Designing a minibinder against a ParB N-terminal domain

The surface covered by the binder was an exposed run of β-strand, with its neighbouring loops and a hydrophobic patch near the C-terminus, on a ParB N-terminal domain-containing protein from Roseateles.

Target sequence: MTETVHRIFAPPAEAAGDLEQANTDAVRSQVRYLVAVRPIEFFRQSEIIDPAHVQELANRISALGLWTSALPVEAGSGYVMDGNHRLAAARLLGLRRLPCIPLQYGDKRIDVRCWASGRGYSYSELMGFVESEELLPYKTTRHAFMPNLPETEISVGLLR

Starting binder, 69 residues: MEYEELEIKFDDQKAPKGEVDKISKKILNEALEKNKDVEEIIFYQREREDKDGNLYEIKDYVYLKLKEK

The binder's third strand paired with the target between Arg28 and Val37, while its helix lay against the target's Val37, Ile154 and Leu158. Each variant was compared with the baseline, the best design up to that point. All structures and binding effects here were computed, and none should be taken as an experimental result.

With Leu32→Tyr/Tyr44→Ala introduced, the prediction was looser binding. In the binder's helix, Leu32 had rested against the target's Val37, Ile154 and Leu158, while Tyr44 on the third strand had covered the target's Val31 and Leu34. A bulkier ring might have crowded the first patch, and alanine might have left the second bare. However, the variant could not be placed reliably, and neither swap could be blamed individually.

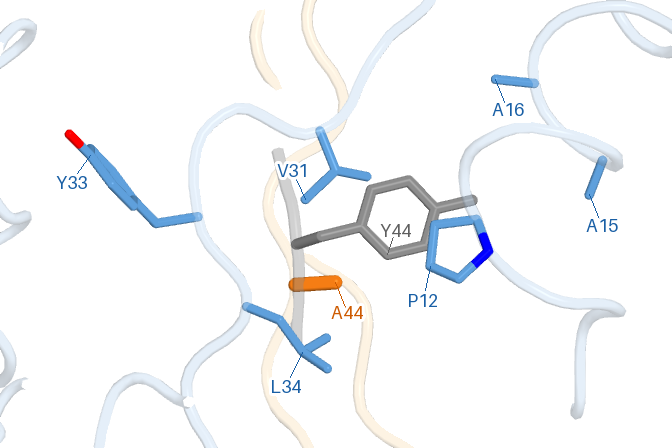
Tyr44→Ala, with the old side chain in gray, the new one in orange, and target residues including Val31, Tyr33 and Leu34 in blue. The close-ups each come from a single predicted structure, whose polar contacts are dashed; only those that persist from model to model count as bonds in the text.

The predicted outcome for Ile41→Met/Glu47→Leu, against the baseline, was a wash. Both positions lay on the third strand, where Ile41 had paired with the target's Val37, and Glu47 had paired with its Gln30 and formed a salt bridge to its Arg32. The new pose was too uncertain to show what replaced those contacts, and the starting design remained the baseline.

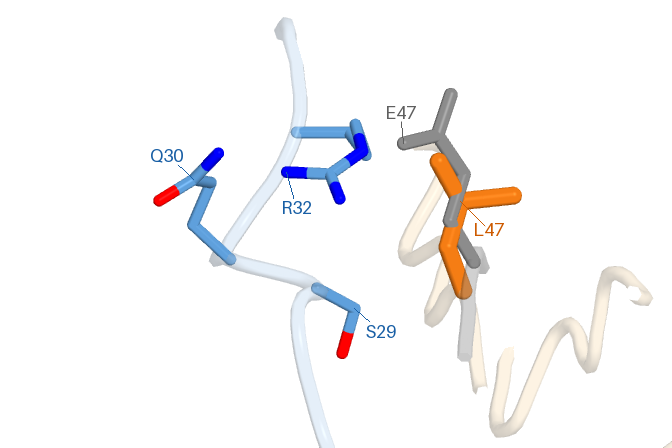
Glu47→Leu beside the target's Ser29, Gln30 and Arg32.

Lys14→Leu would probably improve binding, according to the prediction. Neither side chain at this second-strand position touched the target consistently, so the contacts offered no explanation. The variant became the baseline.

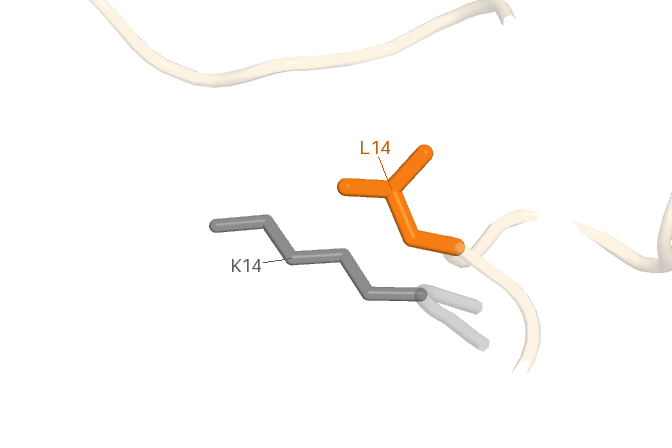
Lys14→Leu, with the old binder superimposed on the new pose and no target residue near enough to draw.

Introducing Lys26→Arg gave looser predicted binding. The swap preserved a positive charge on the helix, and neither residue had a lasting contact with the target. Elsewhere, the binder's Arg48 came away from the target's Ser29, though the link to the swap was unclear. It was set aside.

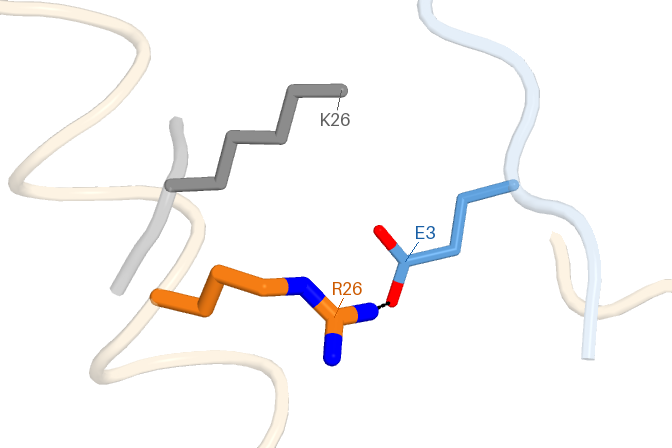
Lys26→Arg with the target's Glu3.

For Asp12→Glu, the computed outcome was a loss. This loop aspartate had made no regular contact, and the longer glutamate only grazed the target's Met1, which did little to explain the result. The baseline stayed as it was.

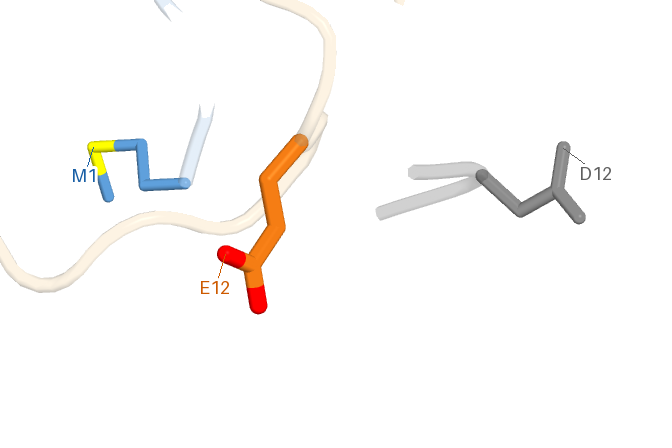
Asp12→Glu near the target's Met1, with the old binder superimposed on the new pose.

With Glu5→Trp/Phe10→His, binding was predicted to improve. On the binder's first strand, Glu5 had only brushed target residues His6 to Phe9. Trp5 formed a backbone hydrogen bond with the target's Ile8 and lay against Ile8, Ala10 and Pro11, a nonpolar surface well suited to a broad indole ring. His10 settled against the target's Met1 and Glu3, whereas Phe10 had scarcely reached Thr2. The pair seemed to have secured a second stretch of interface, although the credit could not be divided. Both swaps entered the baseline.

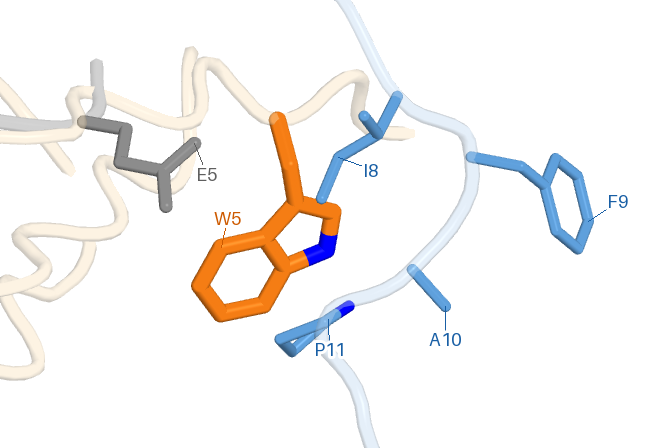
Glu5→Trp against the target's Ile8, Phe9, Ala10 and Pro11, with the old binder superimposed on the new pose.

When Asp12→Glu/Lys26→Arg were introduced together, the prediction was tighter binding. Glu12 gave up a faint contact with the target's Thr2, and Arg26 just reached its Met1. Elsewhere, the binder's Glu4 met the target's Phe9, Ile42 met Pro11, and the backbone of Val38 bonded to Arg97 as that of Leu32 let go. Each swap had been unfavourable alone on the earlier baseline, so the benefit presumably depended on their pairing or on the altered first strand. Both were kept.

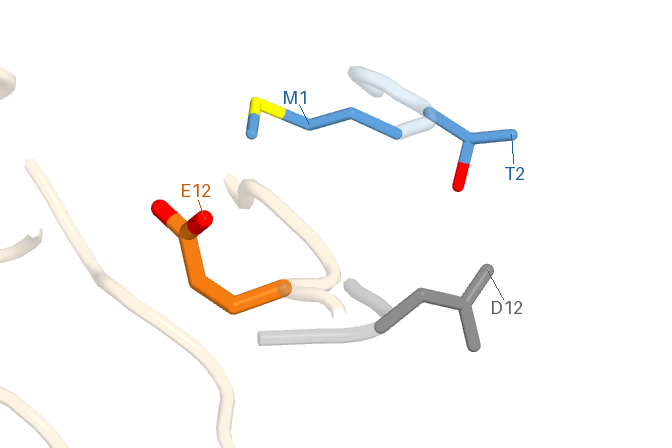
Asp12→Glu beside the target's Met1 and Thr2.

The modelled outcome for His10→Asp/Arg46→Glu was a large loss. His10 had leaned on the target's Glu3, and Arg46 on the third strand had hydrogen-bonded to its Ser29 and covered its Val31. Both acidic replacements made only glancing contacts, and the binder's Asp11 lost its bonds to the target's Thr2. Repulsion between Asp10 and the target's Glu3 was one plausible cause, and the loss of arginine's reach was another. The pair was dropped.

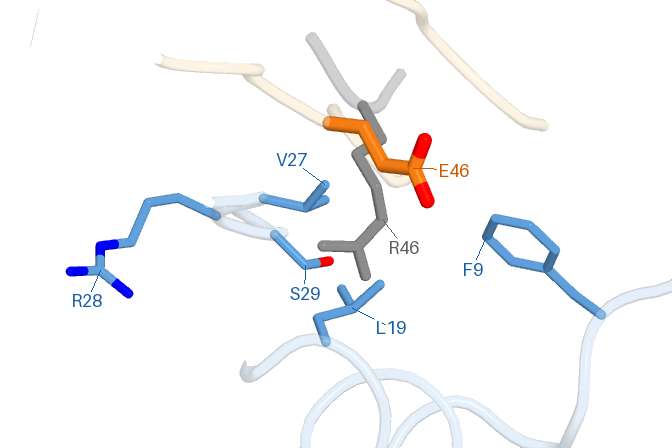
Arg46→Glu near the target's Val27, Arg28 and Ser29, with the old binder superimposed on the new pose.

Asn35→His was predicted to compromise binding severely. In the loop after the helix, the backbone of Asn35 had hydrogen-bonded to the target's Arg97. Histidine hardly reached that arginine, and the bond from the binder's Val38 vanished too. Asparagine often stabilises turns, so it may have shaped the loop to present both backbone groups. It stayed in the baseline.

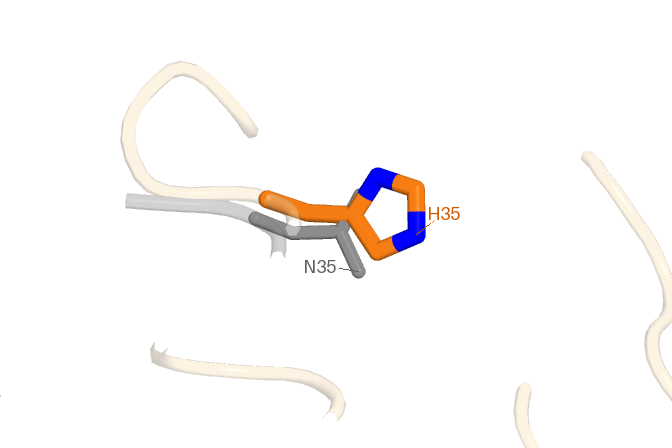
Asn35→His, with no target residue close enough to appear.

Introducing Leu66→Ala led to much looser predicted binding. This residue near the binder's C-terminus had only skimmed the target's Arg7, and alanine made no steady contact. Yet the binder's Glu4, Leu6 and Asp11 lost contacts with the target's Phe9, Val5 and Thr2, respectively. Leucine may therefore have supported the first strand from within the binder, and it was retained.

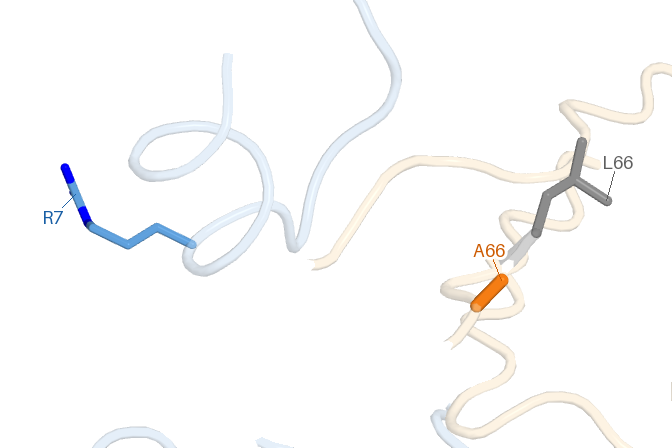
Leu66→Ala near the target's Arg7.

For Lys9→Asn, the predicted result was a heavy loss. Lys9 on the first strand had paired backbone to backbone with the target's Thr4, whereas asparagine held no stable contact. Since that bond did not involve the side chain, the effect was probably indirect, perhaps reflecting asparagine's weaker preference for β-strands. The swap was discarded.

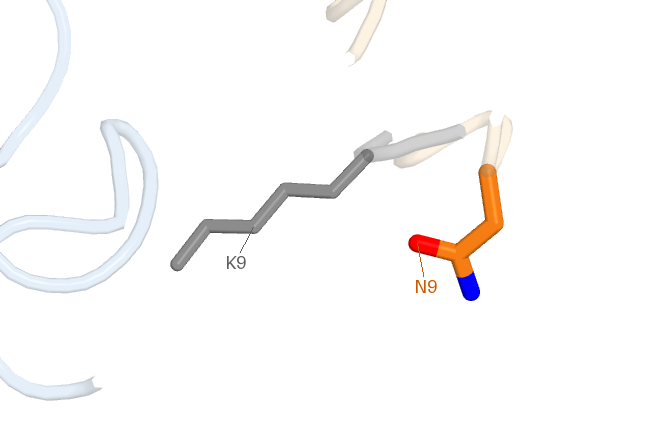
Lys9→Asn, with the old binder superimposed on the new pose and no target residue within drawing range.

Trp5→Asp/Lys9→Glu would be expected to compromise binding. Neither acid kept its predecessor's contacts, so the pairing with the target's Ile8 and Thr4 disappeared, along with the ring's cover over Ile8, Ala10 and Pro11. The pose shifted, the binder's Glu7 came unpaired from the target's His6, and the helix gained contacts near the target's C-terminus. The first strand appeared to have peeled away, although this loss was smaller than for Lys9→Asn alone, so the effects were not simply additive. The baseline was unchanged.

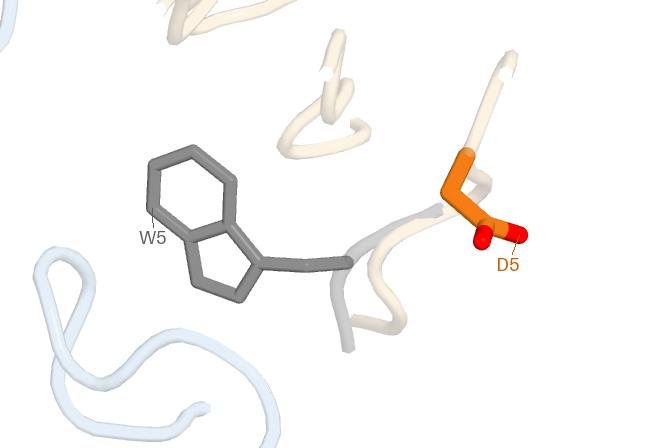
Trp5→Asp, with the old binder superimposed on the new pose and no target residue near enough to show.

With Glu4→Lys/Asp11→Pro in place, the prediction was looser binding. These loop residues flanked the first strand. Glu4 had formed a salt bridge with the target's Arg7, and lysine put a positive charge beside it instead. Asp11 had hydrogen-bonded to the target's Thr2, including backbone to backbone, whereas proline, which has no amide hydrogen to donate, merely rested against it. Either change could have accounted for the result, and neither was kept.

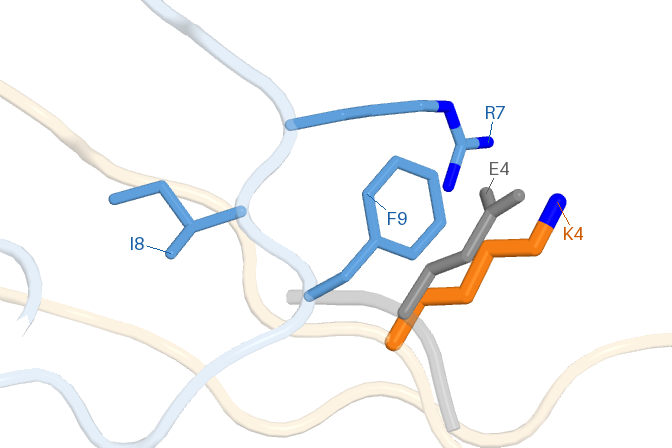
Glu4→Lys beside the target's Arg7, Ile8 and Phe9.

The computed outcome for Glu47→Ile was a gain. Isoleucine surrendered the salt bridge to the target's Arg32, but preserved the backbone bond to its Gln30 and nestled against both residues. Meanwhile the binder's Asp21 took over the salt bridge, and Gln45 paired with the backbone of Arg32. A β-branched side chain probably suited both this strand and the aliphatic stems of those target residues. Leucine here had brought no predicted gain, albeit alongside Ile41→Met on an earlier baseline, so hydrophobicity alone might not have sufficed. Ile47 joined the baseline.

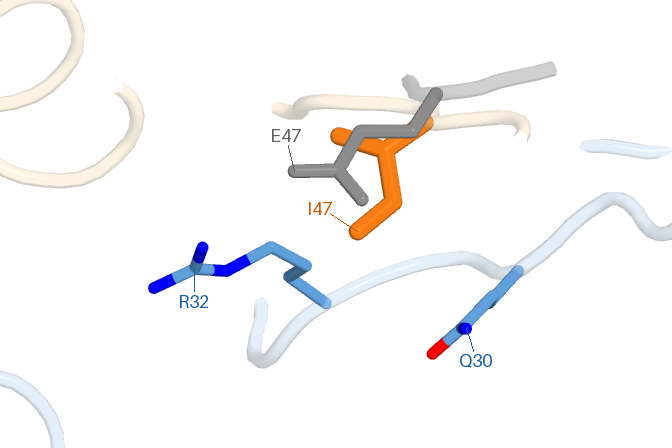
Glu47→Ile against the target's Gln30 and Arg32.

Ile42→Thr/Leu55→Arg would probably compromise binding badly, by the same modelling. On the third strand, Thr42 still touched the target's Leu34 as Ile42 had, though with a smaller, more polar side chain. Position 55 on the fourth strand had no steady contact before or after. The binder's Arg48 left the target's Arg28, and Glu49 gained a salt bridge to it. These modest changes did not explain the size of the loss, and both swaps were dropped.

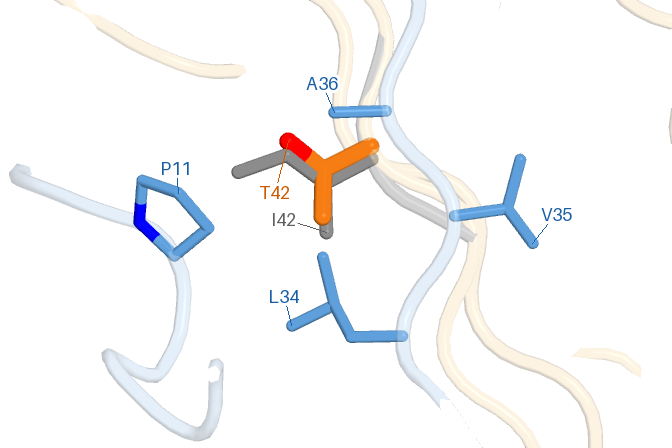
Ile42→Thr among the target's Pro11, Leu34, Val35 and Ala36.

Introducing Phe43→Leu left predicted binding about steady. Both residues made the same third-strand backbone bond to the target's Val35, suggesting that the aromatic ring was dispensable. Contacts elsewhere were traded in both directions, and the baseline kept Phe43.

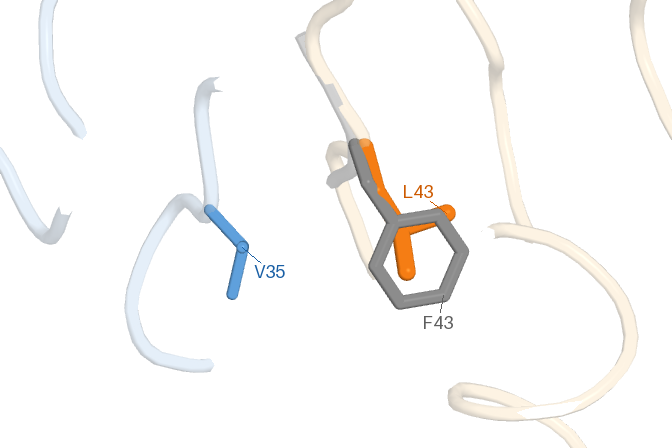
Phe43→Leu beside the target's Val35.

The best design overall carried Glu5→Trp/Phe10→His/Asp12→Glu/Lys14→Leu/Lys26→Arg/Glu47→Ile. It was predicted to bind far better than the starting design, and its interface was modelled with confidence.

Final binder: MEYEWLEIKHDEQLAPKGEVDKISKRILNEALEKNKDVEEIIFYQRIREDKDGNLYEIKDYVYLKLKEK

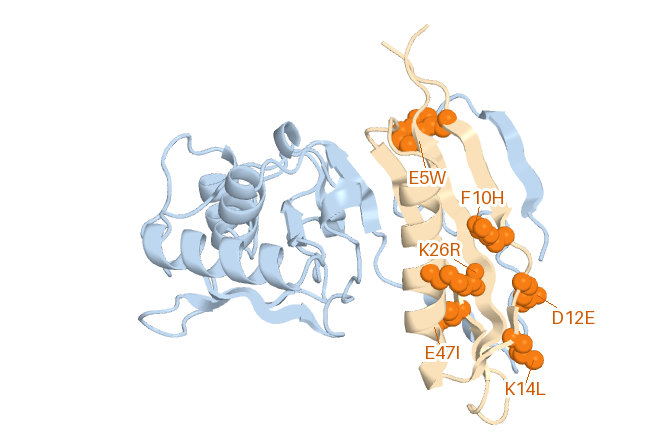
The whole final complex, with the target in pale blue, the binder in pale orange, and side chains that differ from the start as orange spheres.

For this target, the predictions favoured backbone pairing along two stretches, with the binder's first strand and adjoining loop following target residues Thr2 to Ile8, and its third strand following Gln30 to Val37. They favoured a large aromatic at binder position 5 over the target's Ile8, Ala10 and Pro11, and a β-branched hydrophobic residue at 47 against its Gln30 and Arg32. The best design also placed nonpolar bulk at binder positions 28, 32, 42 and 44, and acids at 4, 21 and 40 opposite the target's Arg7, Arg32 and Arg38. Position 43 accepted either phenylalanine or leucine.

The predictions supported keeping the binder's Lys9, Asn35 and Leu66, apparently for the shape they maintained. On evidence from paired swaps only, they also argued against acids at binder positions 5, 10 and 46, a positive charge facing the target's Arg7, proline at 11, and smaller side chains at 42 and 44.